Designing a nanobody against a DUF4258 protein

The target is a DUF4258 domain-containing protein from Hyphomicrobiales, possibly one domain of a longer chain. Its binding site combines strands, loops and helices, with aromatic side chains among charged ones.

Target sequence: MAFENEAGRLRRIARRGTIFFTNHAEIERKKDGIEKLDVINVLGRCTVSLVEVNKENGEEEWRAEGTDNDGRKITAVVVAYEDVAEVKIVTTWANKK

Starting nanobody: QVQLVESGGGLVQPGGSLRLSCAASGIIFSLSSAGWYRQAPGKQRELVARSNIFGSTSYADSVKGRFTISRDNDKSTVYLQMNSLKPEDTAVYYCNIFYLVGPDEVGYESWGQGTQVTVSS

Folding the sequences together gives this model.
């Protein structure tokens, strides 16, 4: 499984840490009818499929994927600040089709 | 409207010290996560230090033991105390503030314009 170490770390932070939604993430989740709790629940049991560095700010972004309580597949791009137990949700969406 | 004012950069000899300040206005500073990033010429910007809303801190390995992040909520200011400076610390330092508006509200990210730190013998 790709990035299982990152997924484990993210699941821990999502369950015990603080999660911040950026304004962009709020706009995008509302477009797809995603509640904040849906994202938090998905992050608690997610897999991580991609790790990329954002060229504008140098932060490592993780693409987390999982299924919400209604069976819908949710993807979130996050930045994990593990030493301070914080996660920034950069964007999120529901998989179409 | 959020404004970040950075200060404290400058030219210093190796082994010296500087204290950077980032004063924030227009936010509830006690509901913020604050950090310092740096970018040297030709390099990616990197996280130097971060202080979460509960006061817990994190540091890049290259600065542990030499740099200290702190905050003064009464002055809405985050600081970076930089001791034992090395030429490798030369960079533009940027303040980053991630703040909440209320318990269920959108988090906002704001960046300072940067302050130059130059460590040269």

Nothing here has been made or assayed, so every structure and outcome is computed. Numbering runs sequentially along each chain. Substitutions are always in the nanobody, and each variant is compared with the reference, the best design so far.

Q: What do p.Asn52Asp and p.Leu100Met do? Asn52 in CDR2 hydrogen-bonds to the target's Val84 backbone and rests against Val84 and Glu86, while Leu100 in CDR3 meets its Phe20.

A: The variant ranks worse, and its position on the target is uncertain. Aspartate cannot donate a hydrogen bond as asparagine does, and may repel Glu86.

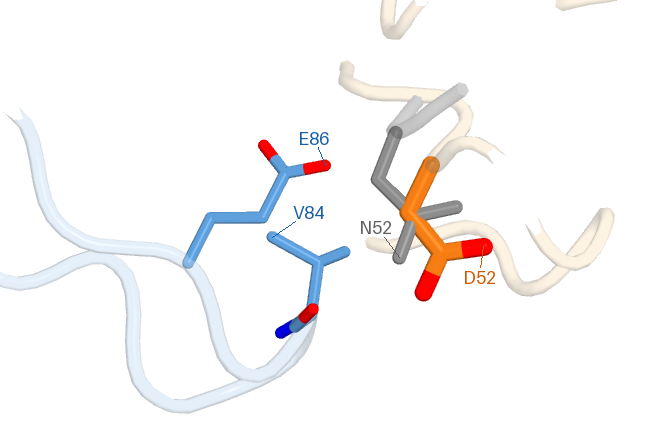
The p.Asn52Asp substitution near Val84 and Glu86, with the old side chain gray, the new one orange and target residues blue. Throughout, dashed lines are the polar contacts of just the one model drawn; only those that persist from model to model count as bonds in the text.

Q: How about p.Arg50Leu with p.Phe54Thr, both in CDR2? Arg50 lies against the target's Tyr81, and Phe54 just grazes its Thr18.

A: Predicted affinity is lower, with no reliable binding arrangement. Losing arginine's reach and charge on this acidic patch is a plausible cause.

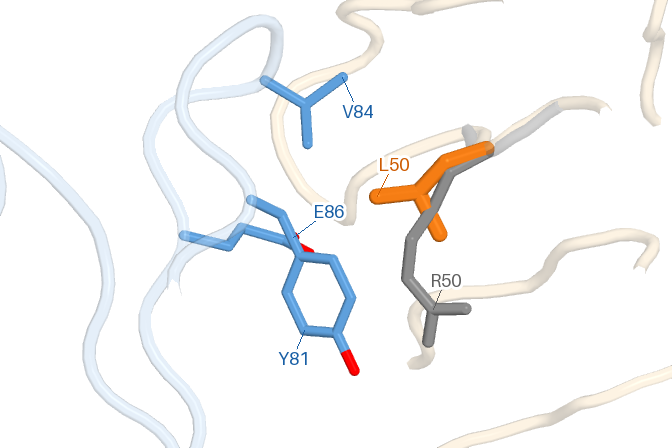
The p.Arg50Leu substitution, overlaid on the earlier pose, with target Tyr81, Val84 and Glu86.

Q: What follows from p.Asn52Arg and p.Asp104Glu? Asn52 bonds to target Val84, and the backbone of Asp104 in CDR3 hydrogen-bonds to target Lys36.

A: The pair is expected to hurt, and the new contacts are unclear. Arginine complements Glu86 in charge but may be too long to replace asparagine's backbone bond.

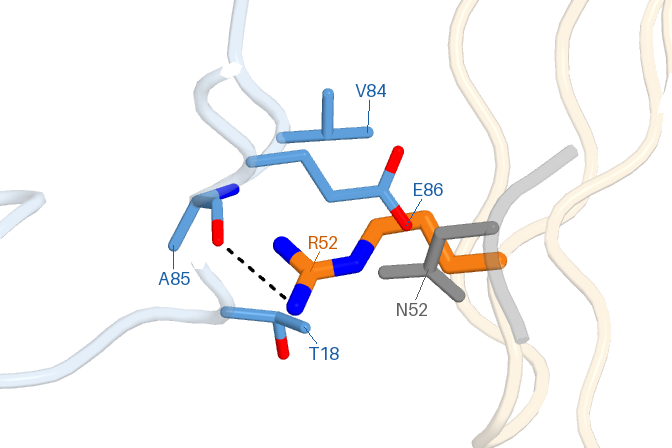
The p.Asn52Arg substitution with target Thr18, Val84, Ala85 and Glu86.

Q: What if p.Ser33His and p.Phe98Ala accompany p.Asp104Glu? Ser33 in CDR1 touches target Phe20 and hydrogen-bonds to Glu86, Phe98 in CDR3 covers Phe20 and Lys88, and Asp104 bonds to Lys36.

A: The modelled interaction gets weaker, and the nanobody cannot be placed with confidence. Histidine may crowd a snug polar spot, while alanine probably leaves a gap over Phe20.

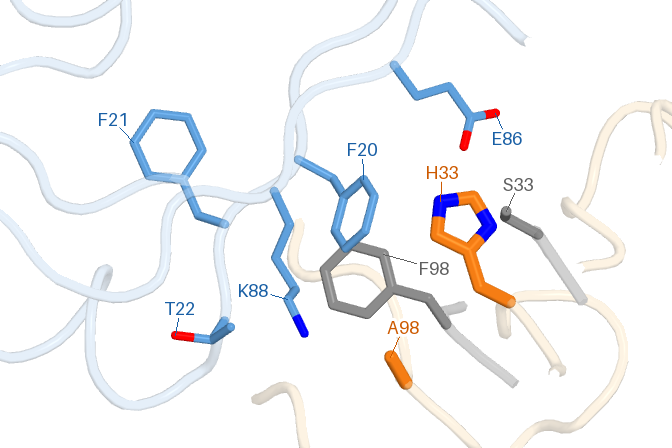
The p.Ser33His and p.Phe98Ala substitutions with target Phe20, Glu86 and Lys88.

Q: How do p.Phe54Tyr and p.Leu100Asn fare? The old side chains brush target Thr18 and lean on Phe20, respectively.

A: The ranking is about level, and the starting design remains the reference. These positions may be tolerant, but the variant's uncertain placement makes that tentative.

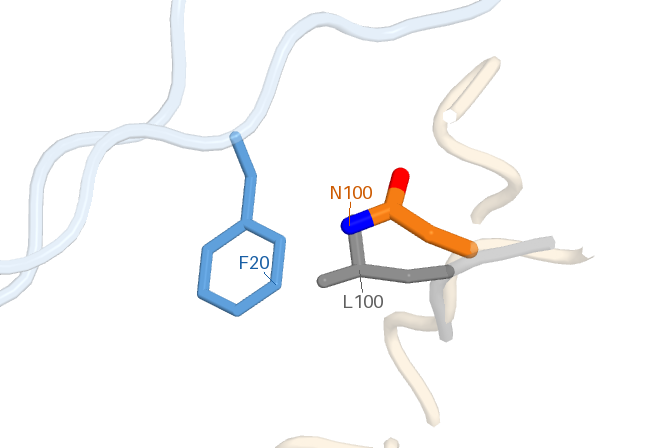
The p.Leu100Asn substitution beside target Phe20.

Q: What about p.Asn52Lys with p.Asp104Pro, at the residues bonded to target Val84 and Lys36?

A: This is computed to be unfavorable, with no dependable geometry. Lysine lacks asparagine's compact amide, and proline restricts the CDR3 backbone, so either could be responsible.

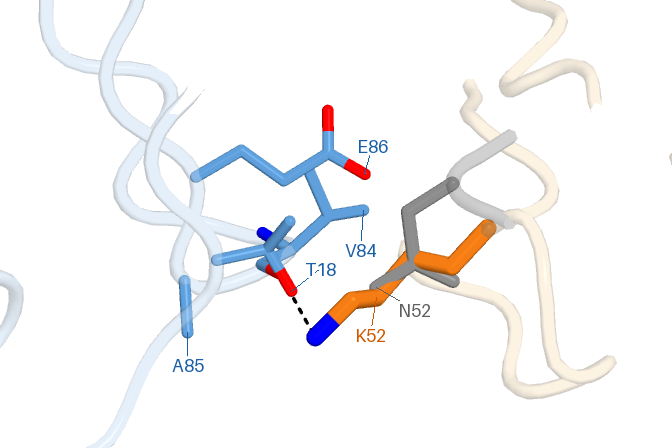
The p.Asn52Lys substitution with target Thr18, Val84, Ala85 and Glu86.

Q: And p.Asn52Ile with p.Phe54Trp? Asn52 sits against target Val84 and Glu86, while Phe54 skims Thr18.

A: They rank worse and leave the binding mode unresolved. Isoleucine could suit Val84's nonpolar side chain but cannot bond to its backbone, and tryptophan's bulk may also matter.

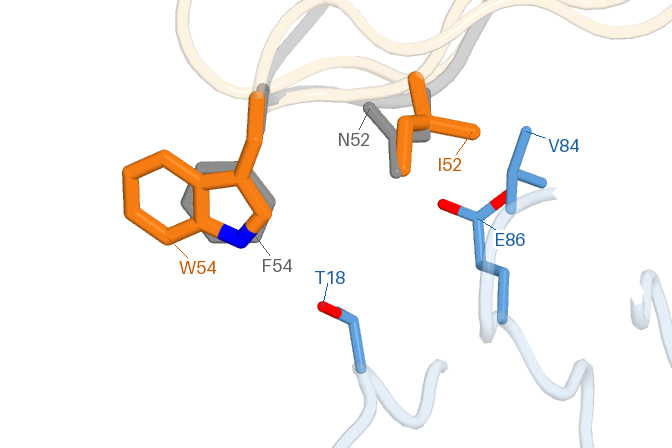
The p.Asn52Ile and p.Phe54Trp substitutions with target Thr18, Val84 and Glu86.

Q: What comes of p.Arg50Glu and p.Val106Ser? Arg50 meets target Tyr81, and Val106 in CDR3 rests on Glu26.

A: Predicted affinity is lower, and no convincing complex emerges. The charge reversal may set glutamate against the target's nearby Glu86.

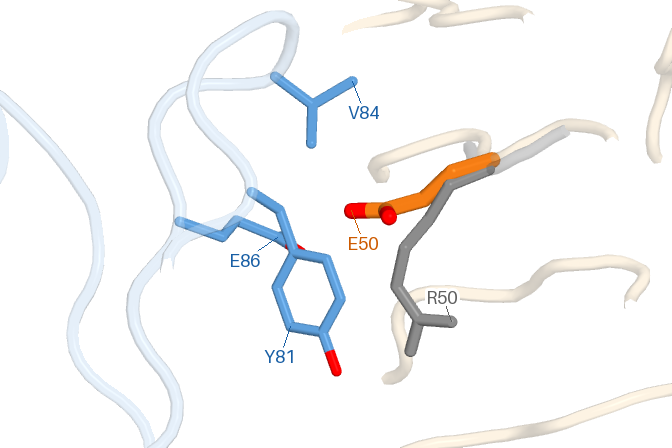
The p.Arg50Glu substitution, overlaid on the earlier pose, with target Tyr81, Val84 and Glu86.

Q: How does p.Asn52Ile behave alongside p.Asp104Trp and p.Val106Asn? The original residues contact target Val84, Lys36 and Glu26, respectively.

A: The trio is expected to hurt, and its contacts cannot be trusted. Every variant replacing Asn52 has ranked worse, which points to its amide, although it has never changed alone.

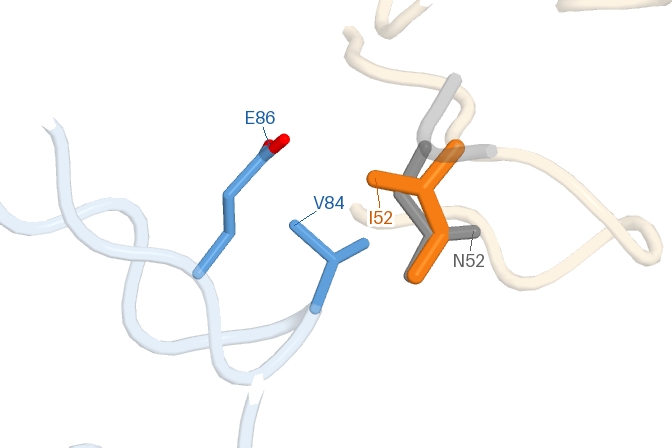
The p.Asn52Ile substitution with target Val84 and Glu86.

Q: What do p.Arg50Asn and p.Ser58Leu bring? Arg50 lies on target Tyr81, while Ser58 in CDR2 touches and hydrogen-bonds to Asp83.

A: The modelled interaction gets weaker, without a well-defined fit. Asparagine may fall short of Tyr81, and leucine would offer only hydrocarbon to Asp83's carboxylate.

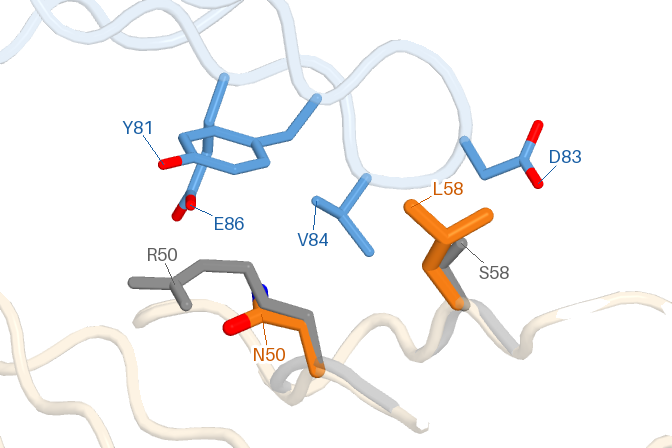
The p.Arg50Asn and p.Ser58Leu substitutions, overlaid on the earlier pose, with target Tyr81, Asp83 and Glu86.

Q: What happens with p.Phe98Ile and p.Glu105Gly in CDR3? Phe98 covers target Phe20 and Lys88, and Glu105 is in slight contact with Lys36.

A: This variant ranks better and becomes the reference. Ile98 keeps both partners and adds the target's Tyr81, while Gly105 still only grazes Lys36 and Ser58 loses its hydrogen bond to Asp83. A branched aliphatic side chain may nestle between the aromatic rings more easily, though glycine's flexibility could also contribute.

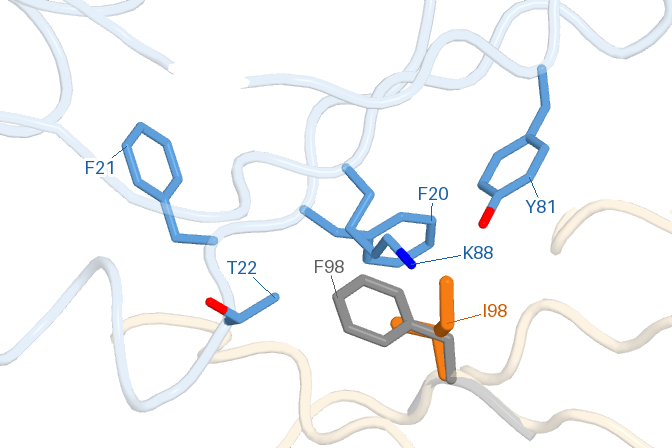
The p.Phe98Ile substitution with target Phe20, Tyr81 and Lys88.

Q: What of p.Ile53Arg, p.Ile98Leu and p.Tyr99Asn? Ile53 in CDR2 touches target Phe20 and bonds through its backbone to Glu86. Ile98 meets Phe20, Tyr81 and Lys88, while Tyr99 has no lasting partner.

A: Predicted affinity is much higher, and all three enter the reference. Arg53 only skims target Thr18 and Glu86, Leu98 retains Phe20 and Lys88, and Asn99 brushes Phe20. The framework now engages target Tyr81, through a hydrogen bond from Tyr37 and contact from Leu47.

In CDR3, Gly107 trades its backbone bond with target Phe21 for one to Asn23, Asp104 releases Lys36, and Val106 no longer rests on Glu26. The new side chains' own contacts do not explain the gain, which may come from the nanobody settling differently.

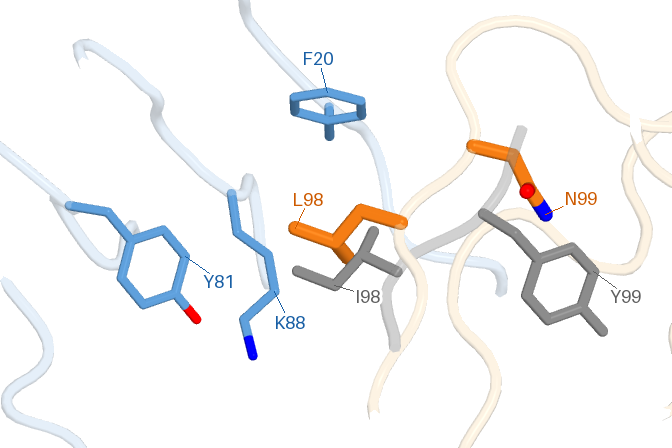
The p.Ile98Leu and p.Tyr99Asn substitutions with target Phe20, Tyr81 and Lys88.

Q: How does this reference respond to p.Arg50Glu and p.Gly107Ser? Arg50 now forms a salt bridge with target Glu86 besides touching Tyr81, and Gly107's backbone bonds to Asn23.

A: The variant ranks far worse and has no credible docking position. Glutamate would turn attraction into repulsion, and serine may disfavor a loop shape open to glycine.

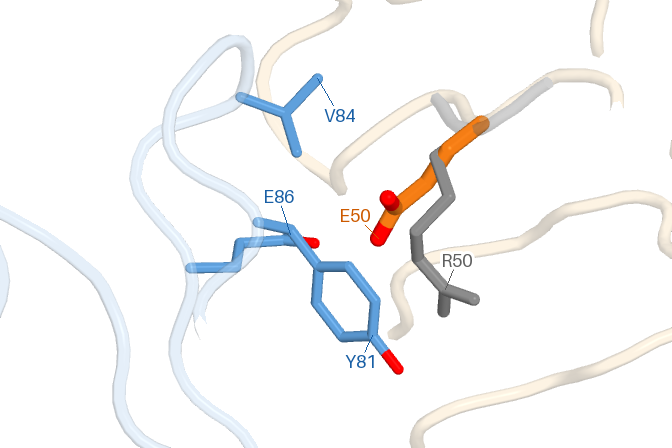
The p.Arg50Glu substitution, overlaid on the earlier pose, with target Tyr81, Val84 and Glu86.

Q: And p.Arg50Leu with p.Thr57Val? Arg50 engages target Tyr81 and Glu86, while Thr57 in CDR2 lightly touches Val84.

A: The modelled interaction gets much weaker, and the placement is doubtful. Acidic, polar and nonpolar replacements for Arg50 have all accompanied losses, suggesting that its length and charge matter, though none is tested alone.

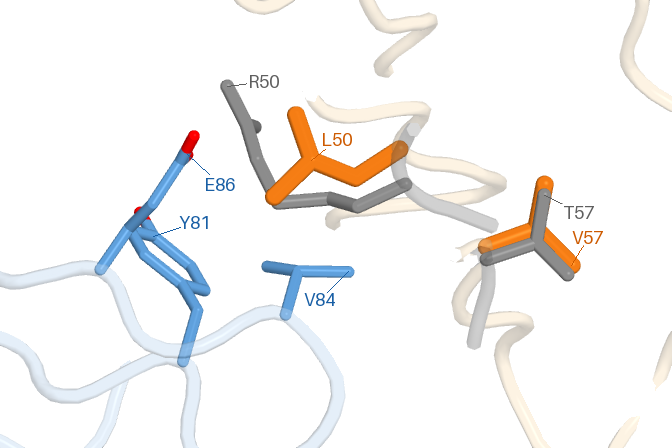
The p.Arg50Leu and p.Thr57Val substitutions with target Tyr81, Val84 and Glu86.

Q: What results from p.Ser56Tyr and p.Leu98Val? Ser56 in CDR2 grazes target Val84, and Leu98 sits against Phe20 and Lys88.

A: They are computed to be strongly unfavorable, and the contacts remain undetermined. Valine, like alanine earlier, may be too short at position 98, or tyrosine may crowd the target's Val84 loop.

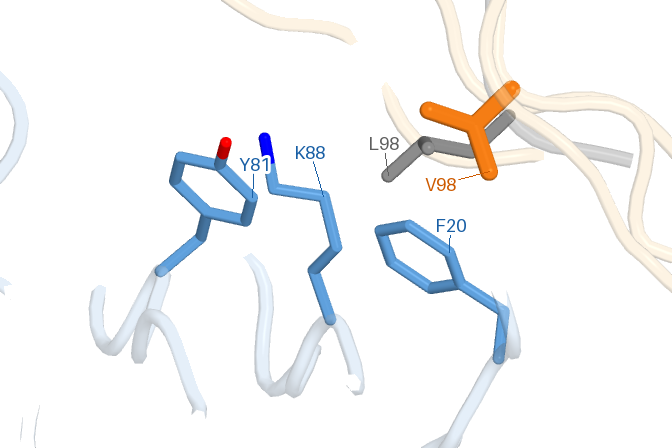
The p.Leu98Val substitution with target Phe20, Tyr81 and Lys88.

Q: What do p.Asn99Met and p.Val106Gly do in CDR3? Asn99 and Val106 make only glancing contact with target Phe20 and Asn23, respectively.

A: The pair is expected to help and is carried forward. Met99 brushes target Phe20 and Phe21, and Gly106 skims Glu26 and Lys36. Gly107's backbone bond moves from target Asn23 to Glu26, and Glu109's backbone takes up Asn23. Tyr108 gives up resting on target Phe21 and Thr22 but forms a backbone-to-backbone bond with Phe21. A more pliable loop may allow these bonds, although methionine's share cannot be separated.

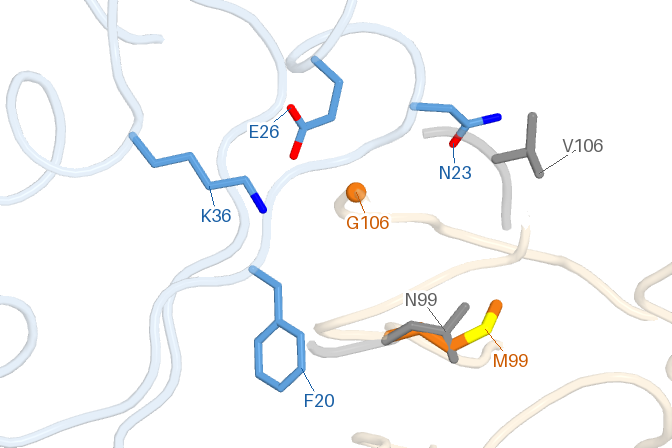
The p.Asn99Met and p.Val106Gly substitutions with target Phe20, Asn23, Glu26 and Lys36.

That variant is the best overall. It carries p.Ile53Arg, p.Phe98Leu, p.Tyr99Met, p.Glu105Gly and p.Val106Gly, ranks far better than the start, and has a confidently predicted interface.

Final nanobody: QVQLVESGGGLVQPGGSLRLSCAASGIIFSLSSAGWYRQAPGKQRELVARSNRFGSTSYADSVKGRFTISRDNDKSTVYLQMNSLKPEDTAVYYCNILMLVGPDGGGYESWGQGTQVTVSS

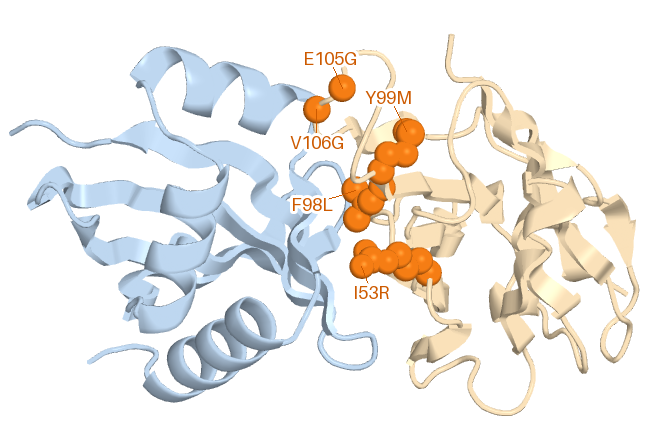
The whole final complex, with the target pale blue, the nanobody pale orange and side chains that differ from the start as orange spheres.

For this target, the predictions favor nonpolar cover for Phe20, supplied by the nanobody's Leu98 and Leu100, with a small Ser33 alongside bonding to Glu86. In CDR2 they favor a long, positive Arg50 against target Tyr81 and the compact amide of Asn52 at the Val84 backbone. The framework contributes too: Tyr37 bonds to target Glu59 and Tyr81, Leu47 touches Tyr81, and Gln44 and Arg45 engage the stretch from Asn54 to Gly58.

In CDR3, the favored design has glycines at positions 105 to 107, backbone bonds from positions 107 to 109 to target Glu26, Phe21 and Asn23, and a salt bridge from Glu109 to target Lys88. The predictions argue against replacing Arg50 or Asn52, especially with acids near target Glu86, and against shrinking position 98 to valine or alanine. Because substitutions always come in groups, each single-position preference remains an inference.